# Reading a nanobody interface on a bacteriophage protein

The starting design is a 113-residue nanobody (VHH) modelled against a bacteriophage protein from Caballeronia, or possibly one domain of that protein.

Target sequence: MIKKDWIVPSTGALATVHVVAQVQLDYSGSNTLTASVSSFVDEAAYAANKFAMFVQQIPIDGLPADGENPQDYAYARLVEAVPDGEVTPYANRRVFALGEIVPNAVAAPE

Starting nanobody: DVQLQASGGGSVQAGGSLRLSCVASQNIDSLYGVGWYRQVPGSQRERVALITRISIYYAGSVEGRFTISRDNAKNSIYLQMNNLKPEDSAVYYCRAIDEYDYWGQGTQVTVSS

The predicted pose of the binder on its target:
Amino acid sequence: MIKKDWIVPSTGALATVHVVAQVQLDYSGSNTLTASVSSFVDEAAYAANKFAMFVQQIPIDGLPADGENPQDYAYARLVEAVPDGEVTPYANRRVFALGEIVPNAVAAPE
Amino acid sequence: DVQLQASGGGSVQAGGSLRLSCVASQNIDSLYGVGWYRQVPGSQRERVALITRISIYYAGSVEGRFTISRDNAKNSIYLQMNNLKPEDSAVYYCRAIDEYDYWGQGTQVTVSS
């Protein structure tokens, strides 16, 4: 998961953890990975299977290398620093820039 | 593009007070949020205080001692820090948030025991 304070634009609510729930790889010519990112108020909400506060699709230019885990690739690409002089990729491409990648939380044993 | 200039850091004895100021280059009324974060070497930046449209969030370790405020007419964000502790020593960064993140250069706060 990614740890980053992010404000949901439509509500103004603070989400603090973000999970790449799905990836779609397009080999047809664009060579694009689309990450479906679910955002939660905190790790406890994710671990308890609460509803995500927000879900968004983020297109990423490039595909994982052969044998590379697509989810790990997506996390690495999402947290990249914003390139100097980047004009405008997709509006949401950089919302998780410089976020911290951490292991996914699990529910505590009962 | 929002540029942020933080100031007001310095050295102070434990129990003392400091006020941090941050001036934005543009109007801050329409931003999703404004806040203060801090970092010690070798750690990630951590939230100290954040104003959003719906709430104000403080780190548990500073609640009751620190107060964030904003002055939209002056495009300014403030952090009043009272009863400072050595654990509060860090570089403090102001942050502005819309579809992008904007960060100030930081201002050092050093609290001696």
């Amino acid at each position: 998961m990614i740890k980053k304070d992010w404000i949901v634009p439509s509500t103004g609510a603070l989400a603090t953890v973000h999970v790449v729930a799905q990836v779609q790889l397009d080999y047809s010519g664009s060579n694009t990975l689309t990450a479906s990112v679910s955002s939660f108020v905190d790790e406890a909400a994710y671990a308890a299977n609460k509803f995500a506060m927000f879900v968004q699709q983020i297109p990423i230019d490039g595909l994982p290398a052969d044998g590379e885990n697509p989810q790990d690739y997506a996390y690495a690409r999402l947290v990249e620093a914003v390139p100097d002089g980047e004009v405008t990729p997709y509006a949401n491409r950089r919302v998780f820039a410089l976020g911290e990648i951490v292991p996914n939380a699990v529910a505590a044993p009962e | 593009d929002v540029q942020l200039q933080a100031s007001g850091g310095g050295s102070v004895q434990a129990g003392g007070s400091l006020r941090l100021s941050c001036v934005a280059s543009q109007n801050i009324d329409s931003l999703y949020g404004v806040g203060w974060y801090r970092q010690v070497p070798g750690s990630q930046r951590e939230r100290v205080a954040l104003i959003t449209r719906i709430s104000i969030y403080y780190a548990g370790s500073v609640e009751g001692r620190f107060t964030i405020s904003r002055d939209n007419a002056k495009n300014s964000i403030y952090l009043q820090m009272n009863n400072l502790k050595p654990e509060d020593s860090a570089v403090y960064y102001c942050r502005a948030i819309d579809e992008y993140d904007y960060w100030g250069q930081g201002t050092q706060v050093t609290v001696s025991s």

Residues are numbered sequentially along each chain, rather than by an antibody scheme. All structures and effects described here are computed predictions, not measurements.

The nanobody sits mainly on the strands and loops near the target's N-terminus. In CDR1, Y32 rests on target I7 and P9. In CDR2, L50 and Y57 meet target L14, T52 and I54 cover target I7, G12 and A13, and R53 hydrogen-bonds to the target backbone at P9. CDR3 places I97 on target I7, and R95 and D101 near target K4. From the framework, Y37 and R47 engage target D5, while Q44 touches target E100.

Each mutant is compared with the reference, the best design up to that point, beginning with this one.

## 1. Y100F/D101L

What happens when two neighboring CDR3 residues become more hydrophobic?

Prediction: The calculation strongly disfavors the pair, and no reliable complex emerges. In the reference, Y100 only grazes target T88, while D101 forms a salt bridge with target K4. Leucine cannot pair with that lysine, which may explain the loss, but this mutant does not separate the two changes.

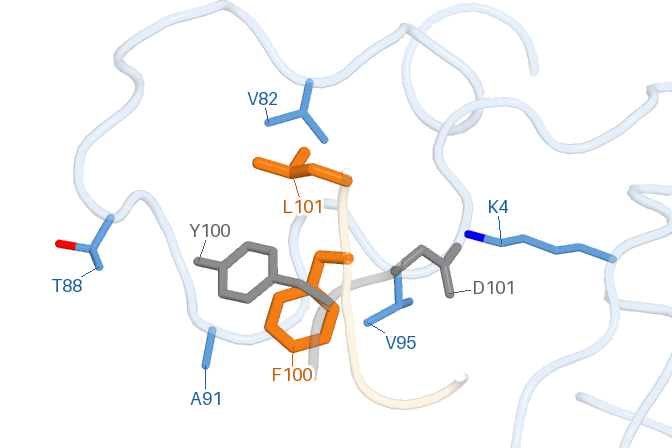
Y100F/D101L overlaid on the reference near target K4, V82, T88, A91 and V95, with old side chains gray, new ones orange and target residues blue. These views use one predicted model apiece and draw its polar contacts as dashes; the text goes by what most predictions agree on, which may be fewer bonds.

## 2. Y100E

How does the design respond to an acid in place of this CDR3 tyrosine?

Prediction: The calculation is essentially indifferent, so the reference stays. Glutamate gives up the faint touch on target T88 and finds no lasting partner. Binder T52 also loses its hydrogen bond to the backbone of target G12. In this design, the ring at position 100 appears to contribute little.

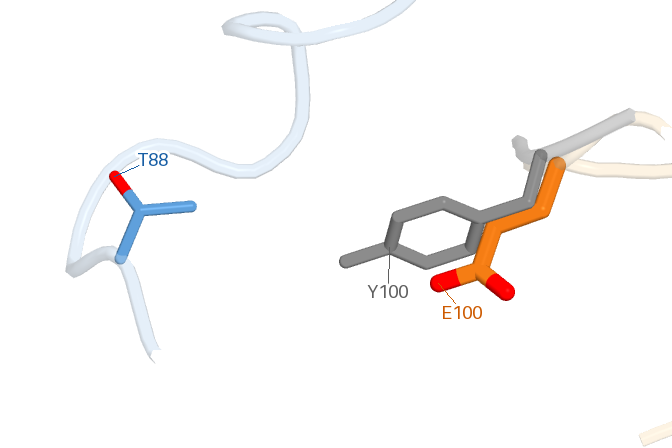
Y100E beside target T88.

## 3. I54V

What follows from trimming one carbon from this CDR2 side chain?

Prediction: The mutant comes out about level and is not adopted. Isoleucine lies against target G12 and A13, whereas the shorter valine reaches only G12. The extra nonpolar contact with A13 seems dispensable.

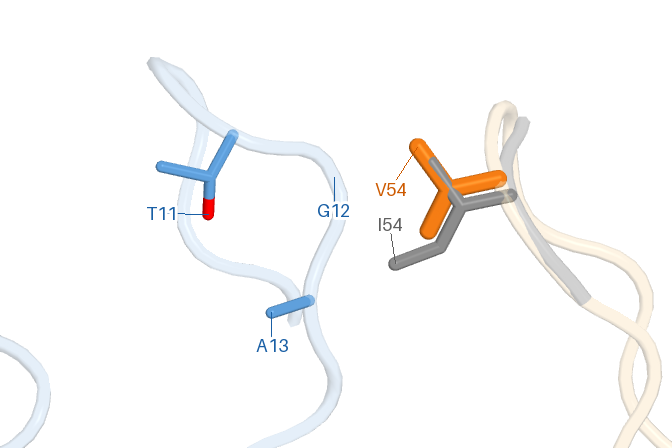
I54V with target T11, G12 and A13.

## 4. L50W

What does tryptophan do in place of this CDR2 leucine?

Prediction: It is heavily disfavored by the calculation, which cannot place the nanobody with confidence. L50 packs against target L14 in the reference. Tryptophan is also hydrophobic, but its rigid double ring is probably too large for the space.

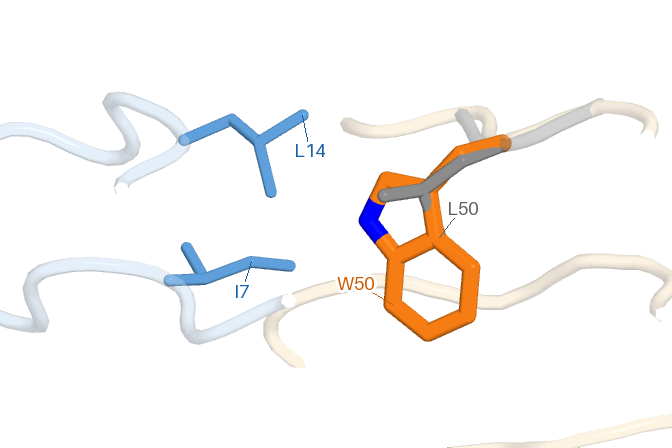
L50W overlaid on the reference near target I7 and L14.

## 5. D101Y

How does an aromatic ring compare with aspartate at this CDR3 position?

Prediction: The calculation disfavors it by a wide margin, leaving the binding mode uncertain. Tyrosine adds bulk and removes the charge that pairs with target K4. With only one residue changed, the importance of D101 is clearer than in the first mutant. It may also offset the positive charge of binder R95, which lies close to the same lysine.

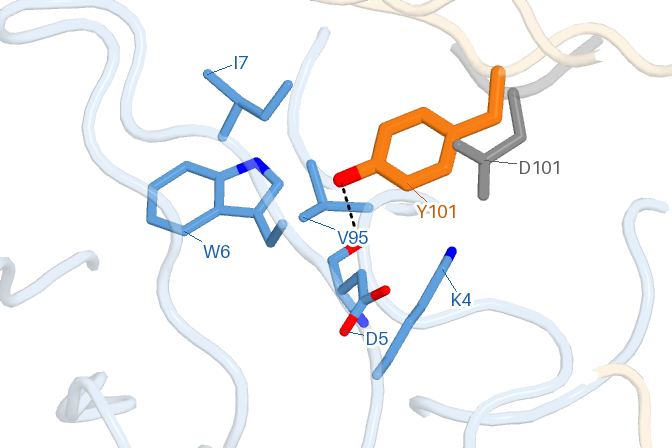
D101Y with target K4, D5, W6, I7 and V95.

## 6. Y32F

What is the effect of removing the hydroxyl from this CDR1 tyrosine?

Prediction: The change is roughly neutral, and the reference keeps its tyrosine. Phenylalanine covers target I7 and P9 just as tyrosine does, suggesting that the ring does the work on this nonpolar patch. The hydrogen bond from binder T52 to target G12 again disappears without evident cost.

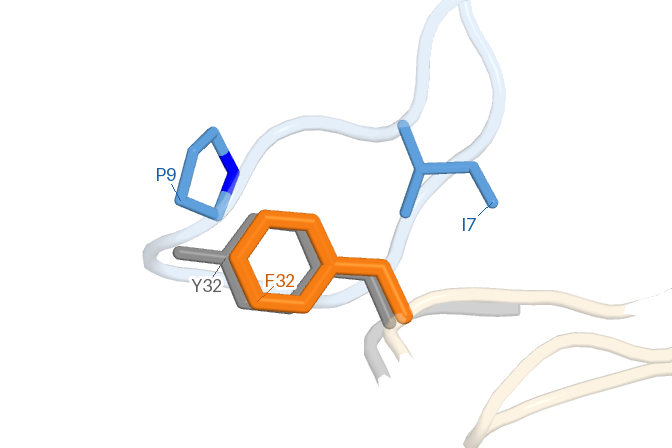
Y32F against target I7 and P9.

## 7. G33V

What happens when this CDR1 glycine gains a branched side chain?

Prediction: Valine is sharply disfavored, and the model settles on no dependable arrangement. G33 makes only marginal contact with target I7. A side chain here may crowd the interface, or the nanobody may need a backbone shape that glycine adopts most easily.

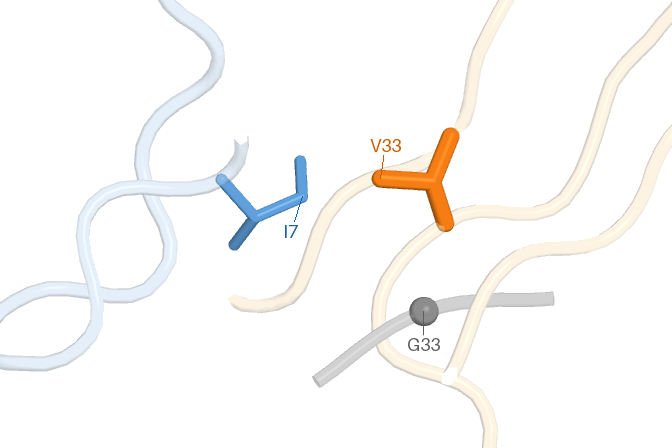
G33V beside target I7.

## 8. V34I/D98T

How does the design fare with a larger CDR1 side chain and one less acid in CDR3?

Prediction: The pair is favored by the calculation and becomes the new reference. Neither position touches the target consistently, before or after, and binder L50 loses its contact with target L14. The contacts therefore do not explain the gain. An effect on the nanobody's own packing or loop shape is possible, and neither change can be credited alone.

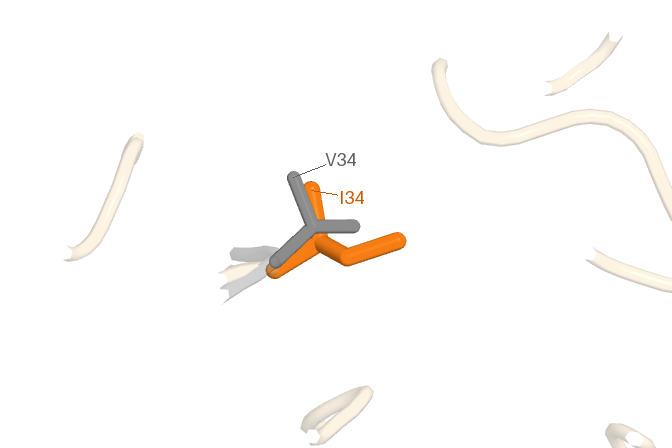
V34I, with no target residue near enough to be drawn.

## 9. R95Y

What comes of exchanging this CDR3 arginine for tyrosine?

Prediction: The calculation comes down strongly against it. R95 sits near the like charge of target K4, but it also hydrogen-bonds to the backbone of target D5. Tyrosine merely brushes D5, and binder Y100 loses the contact it has with target V82 in the current reference. Arginine's reach and hydrogen bonding apparently outweigh any repulsion.

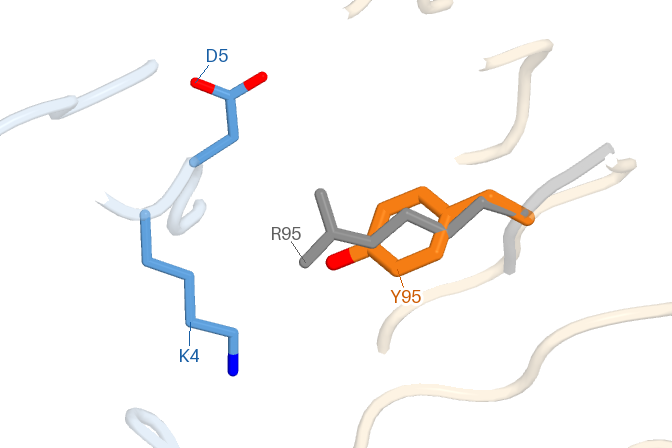
R95Y with target K4 and D5.

## 10. G33P

How does proline behave in place of the CDR1 glycine?

Prediction: This mutant is severely disfavored and yields no convincing complex. Where glycine lightly touches target I7, proline adds a ring and restricts the backbone. Together with G33V, this suggests a need for minimal size, backbone freedom or both.

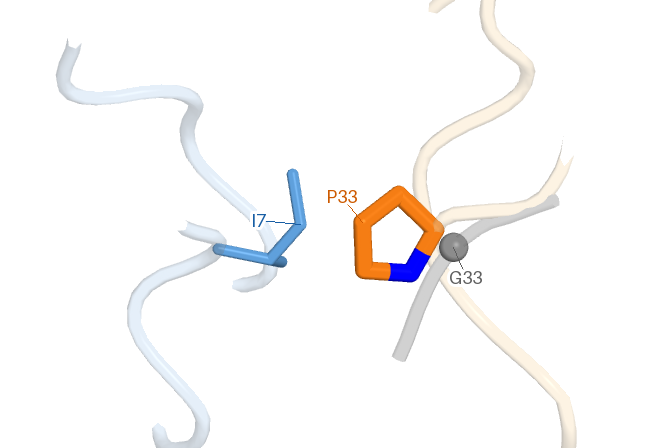
G33P overlaid on the reference near target I7.

## 11. Y57N/D101G

What results from shrinking one side chain in CDR2 and removing another in CDR3?

Prediction: The calculation strongly disfavors the combination, and the nanobody's position becomes uncertain. The changes remove both the ring that rests on target L14 and the acid that pairs with target K4. Since D101Y is damaging by itself, losing the aspartate could be enough, and the share due to Y57N is unknown.

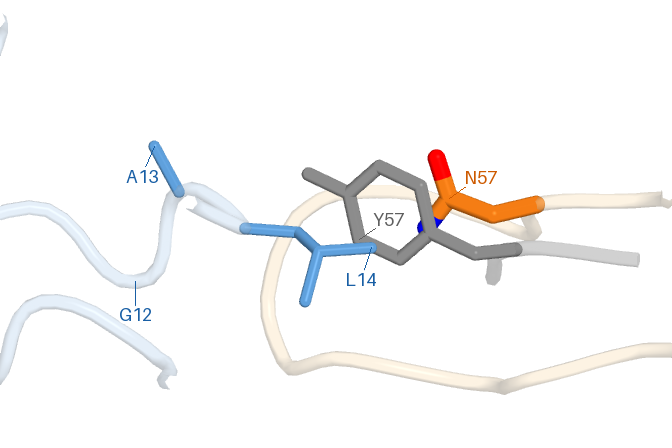
Y57N with target G12, A13 and L14.

## 12. I54Q/Y100R

What do glutamine in CDR2 and arginine in CDR3 do together?

Prediction: They are disfavored by the calculation. Q54 keeps isoleucine's contacts with target G12 and A13 and adds a hydrogen bond to the A13 backbone. Y100 lies against target V82 and R94 in this reference, while R100 retains only V82. Repulsion from R94 is plausible and would fit the earlier tolerance of glutamate, though neither change is tested alone.

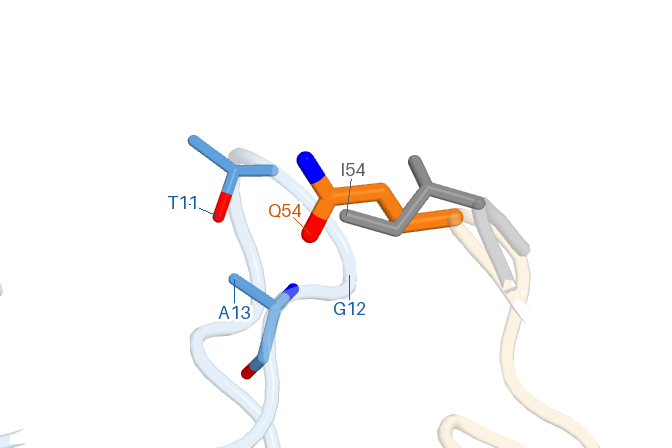
I54Q with target T11, G12 and A13.

## 13. Y57W/E99M

How does a larger ring in CDR2 combine with methionine in CDR3?

Prediction: The pair is disfavored by a large margin, with no well-defined docking. In the reference, Y57 packs against target L14, and E99 skims target A91, R94 and V95. Tryptophan may fit poorly against the L14 strand, or removing an acid near R94 may hurt. Either or both could be responsible.

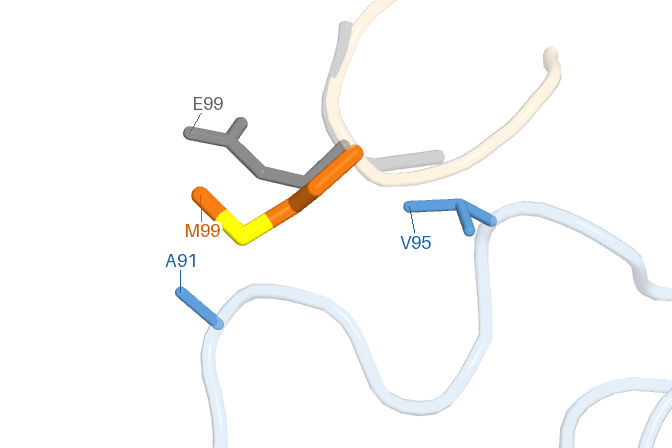
E99M near target A91 and V95.

## 14. T52S

What happens when this CDR2 threonine loses its methyl group?

Prediction: The calculation favors serine, and this mutant becomes the reference. S52 keeps the contact with target I7 and the hydrogen bond to the G12 backbone, and now packs against G12 too. Binder L50 gains contact with target I7, while binder I97 largely withdraws from it. Binder R53 adds a hydrogen bond to the backbone of target S10 and rests against T11. The smaller side chain probably lets CDR2 settle closer to this target loop.

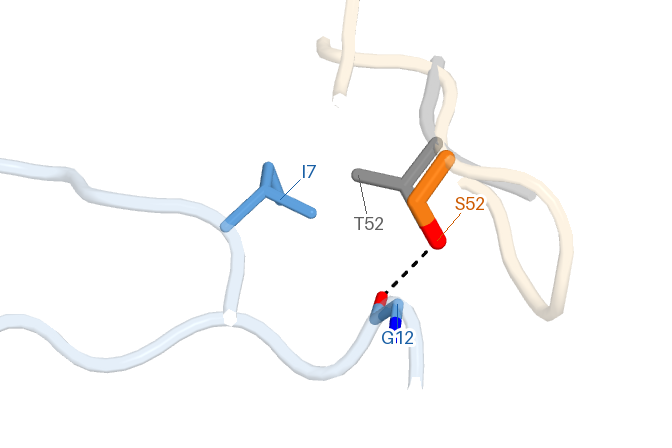
T52S with target I7 and G12.

## 15. R53K

How does lysine compare with arginine at this CDR2 position?

Prediction: The two are about even in the calculation, and arginine is retained. R53 hydrogen-bonds to the backbone of target P9 and S10 and lies against T11, whereas lysine holds no persistent contact. Those interactions seem to count for little, so they may not be what drives the gain from T52S.

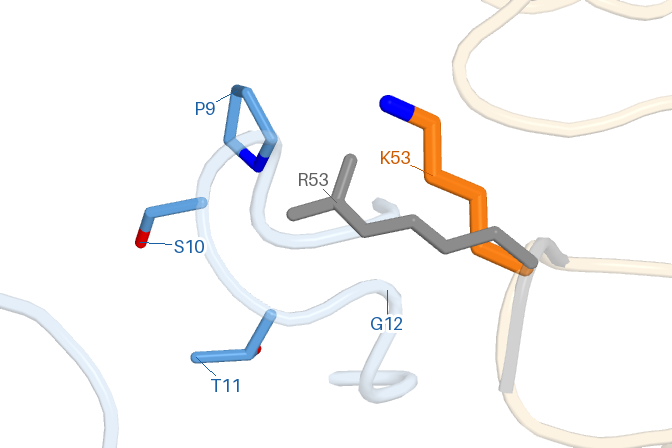
R53K near target P9, S10, T11 and G12.

## 16. Y57R/I97V

What is the effect of arginine in CDR2 alongside a shorter CDR3 side chain?

Prediction: The calculation disfavors this pair. In the current reference, Y57 hydrogen-bonds to the backbone of target G12 and L14 and packs against A13 and L14. Arginine keeps only the L14 packing. V97 sits against target I7, where isoleucine just grazes D5, W6 and I7. The lost tyrosine contacts are the likelier cause, although the two effects are not separated.

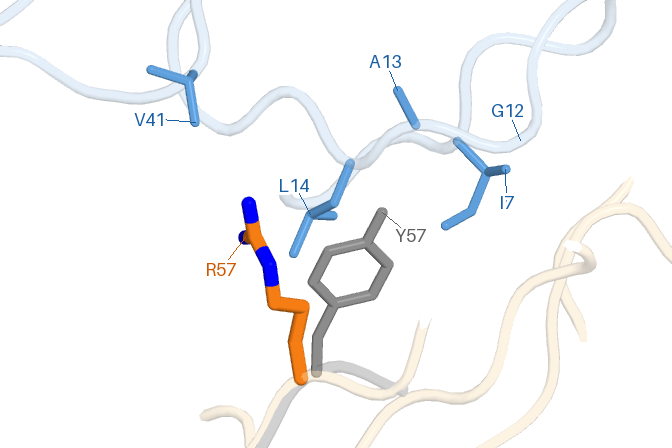
Y57R with target I7, G12, A13, L14 and V41.

## The final design and what the target prefers

The best design is mutant 14, carrying V34I/T52S/D98T. The calculation strongly favors it over the start and predicts its interface with confidence.

Final nanobody: DVQLQASGGGSVQAGGSLRLSCVASQNIDSLYGIGWYRQVPGSQRERVALISRISIYYAGSVEGRFTISRDNAKNSIYLQMNNLKPEDSAVYYCRAITEYDYWGQGTQVTVSS

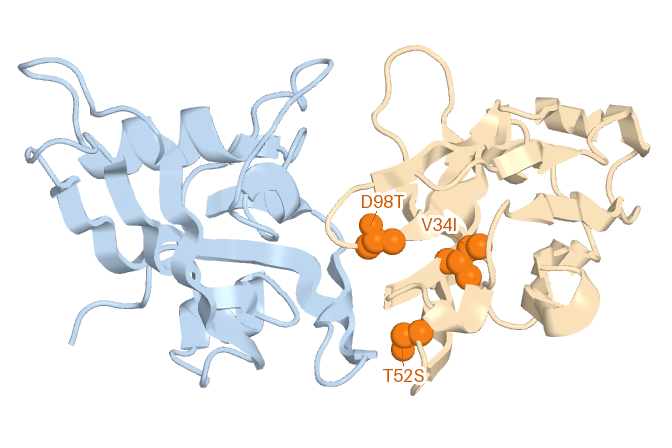
The final complex, with the target pale blue, the nanobody pale orange and the side chains that differ from the start as orange spheres.

Around target K4 and D5, the predictions favor charged and hydrogen-bonding partners: binder D101 for a salt bridge to K4, and R95 for the D5 backbone. Binder Y37 and R47 also engage D5, although neither is varied here.

Along target I7 to L14, they favor a close fit. Binder position 32 accepts either tyrosine or phenylalanine, position 33 prefers glycine, position 50 prefers leucine to tryptophan, and position 52 prefers the small hydroxyl side chain of serine. Y57 is worth keeping for its packing and backbone hydrogen bonds, with the caveat that every replacement comes with a second change. I34 and T98 are supported as a pair, for reasons the contacts leave open.

Binder positions 53 and 54 tolerate conservative changes, and position 100 accepts glutamate in the starting design. The predictions argue against added bulk at 33 or 50, replacing D101 or R95, and possibly a positive charge facing target R94.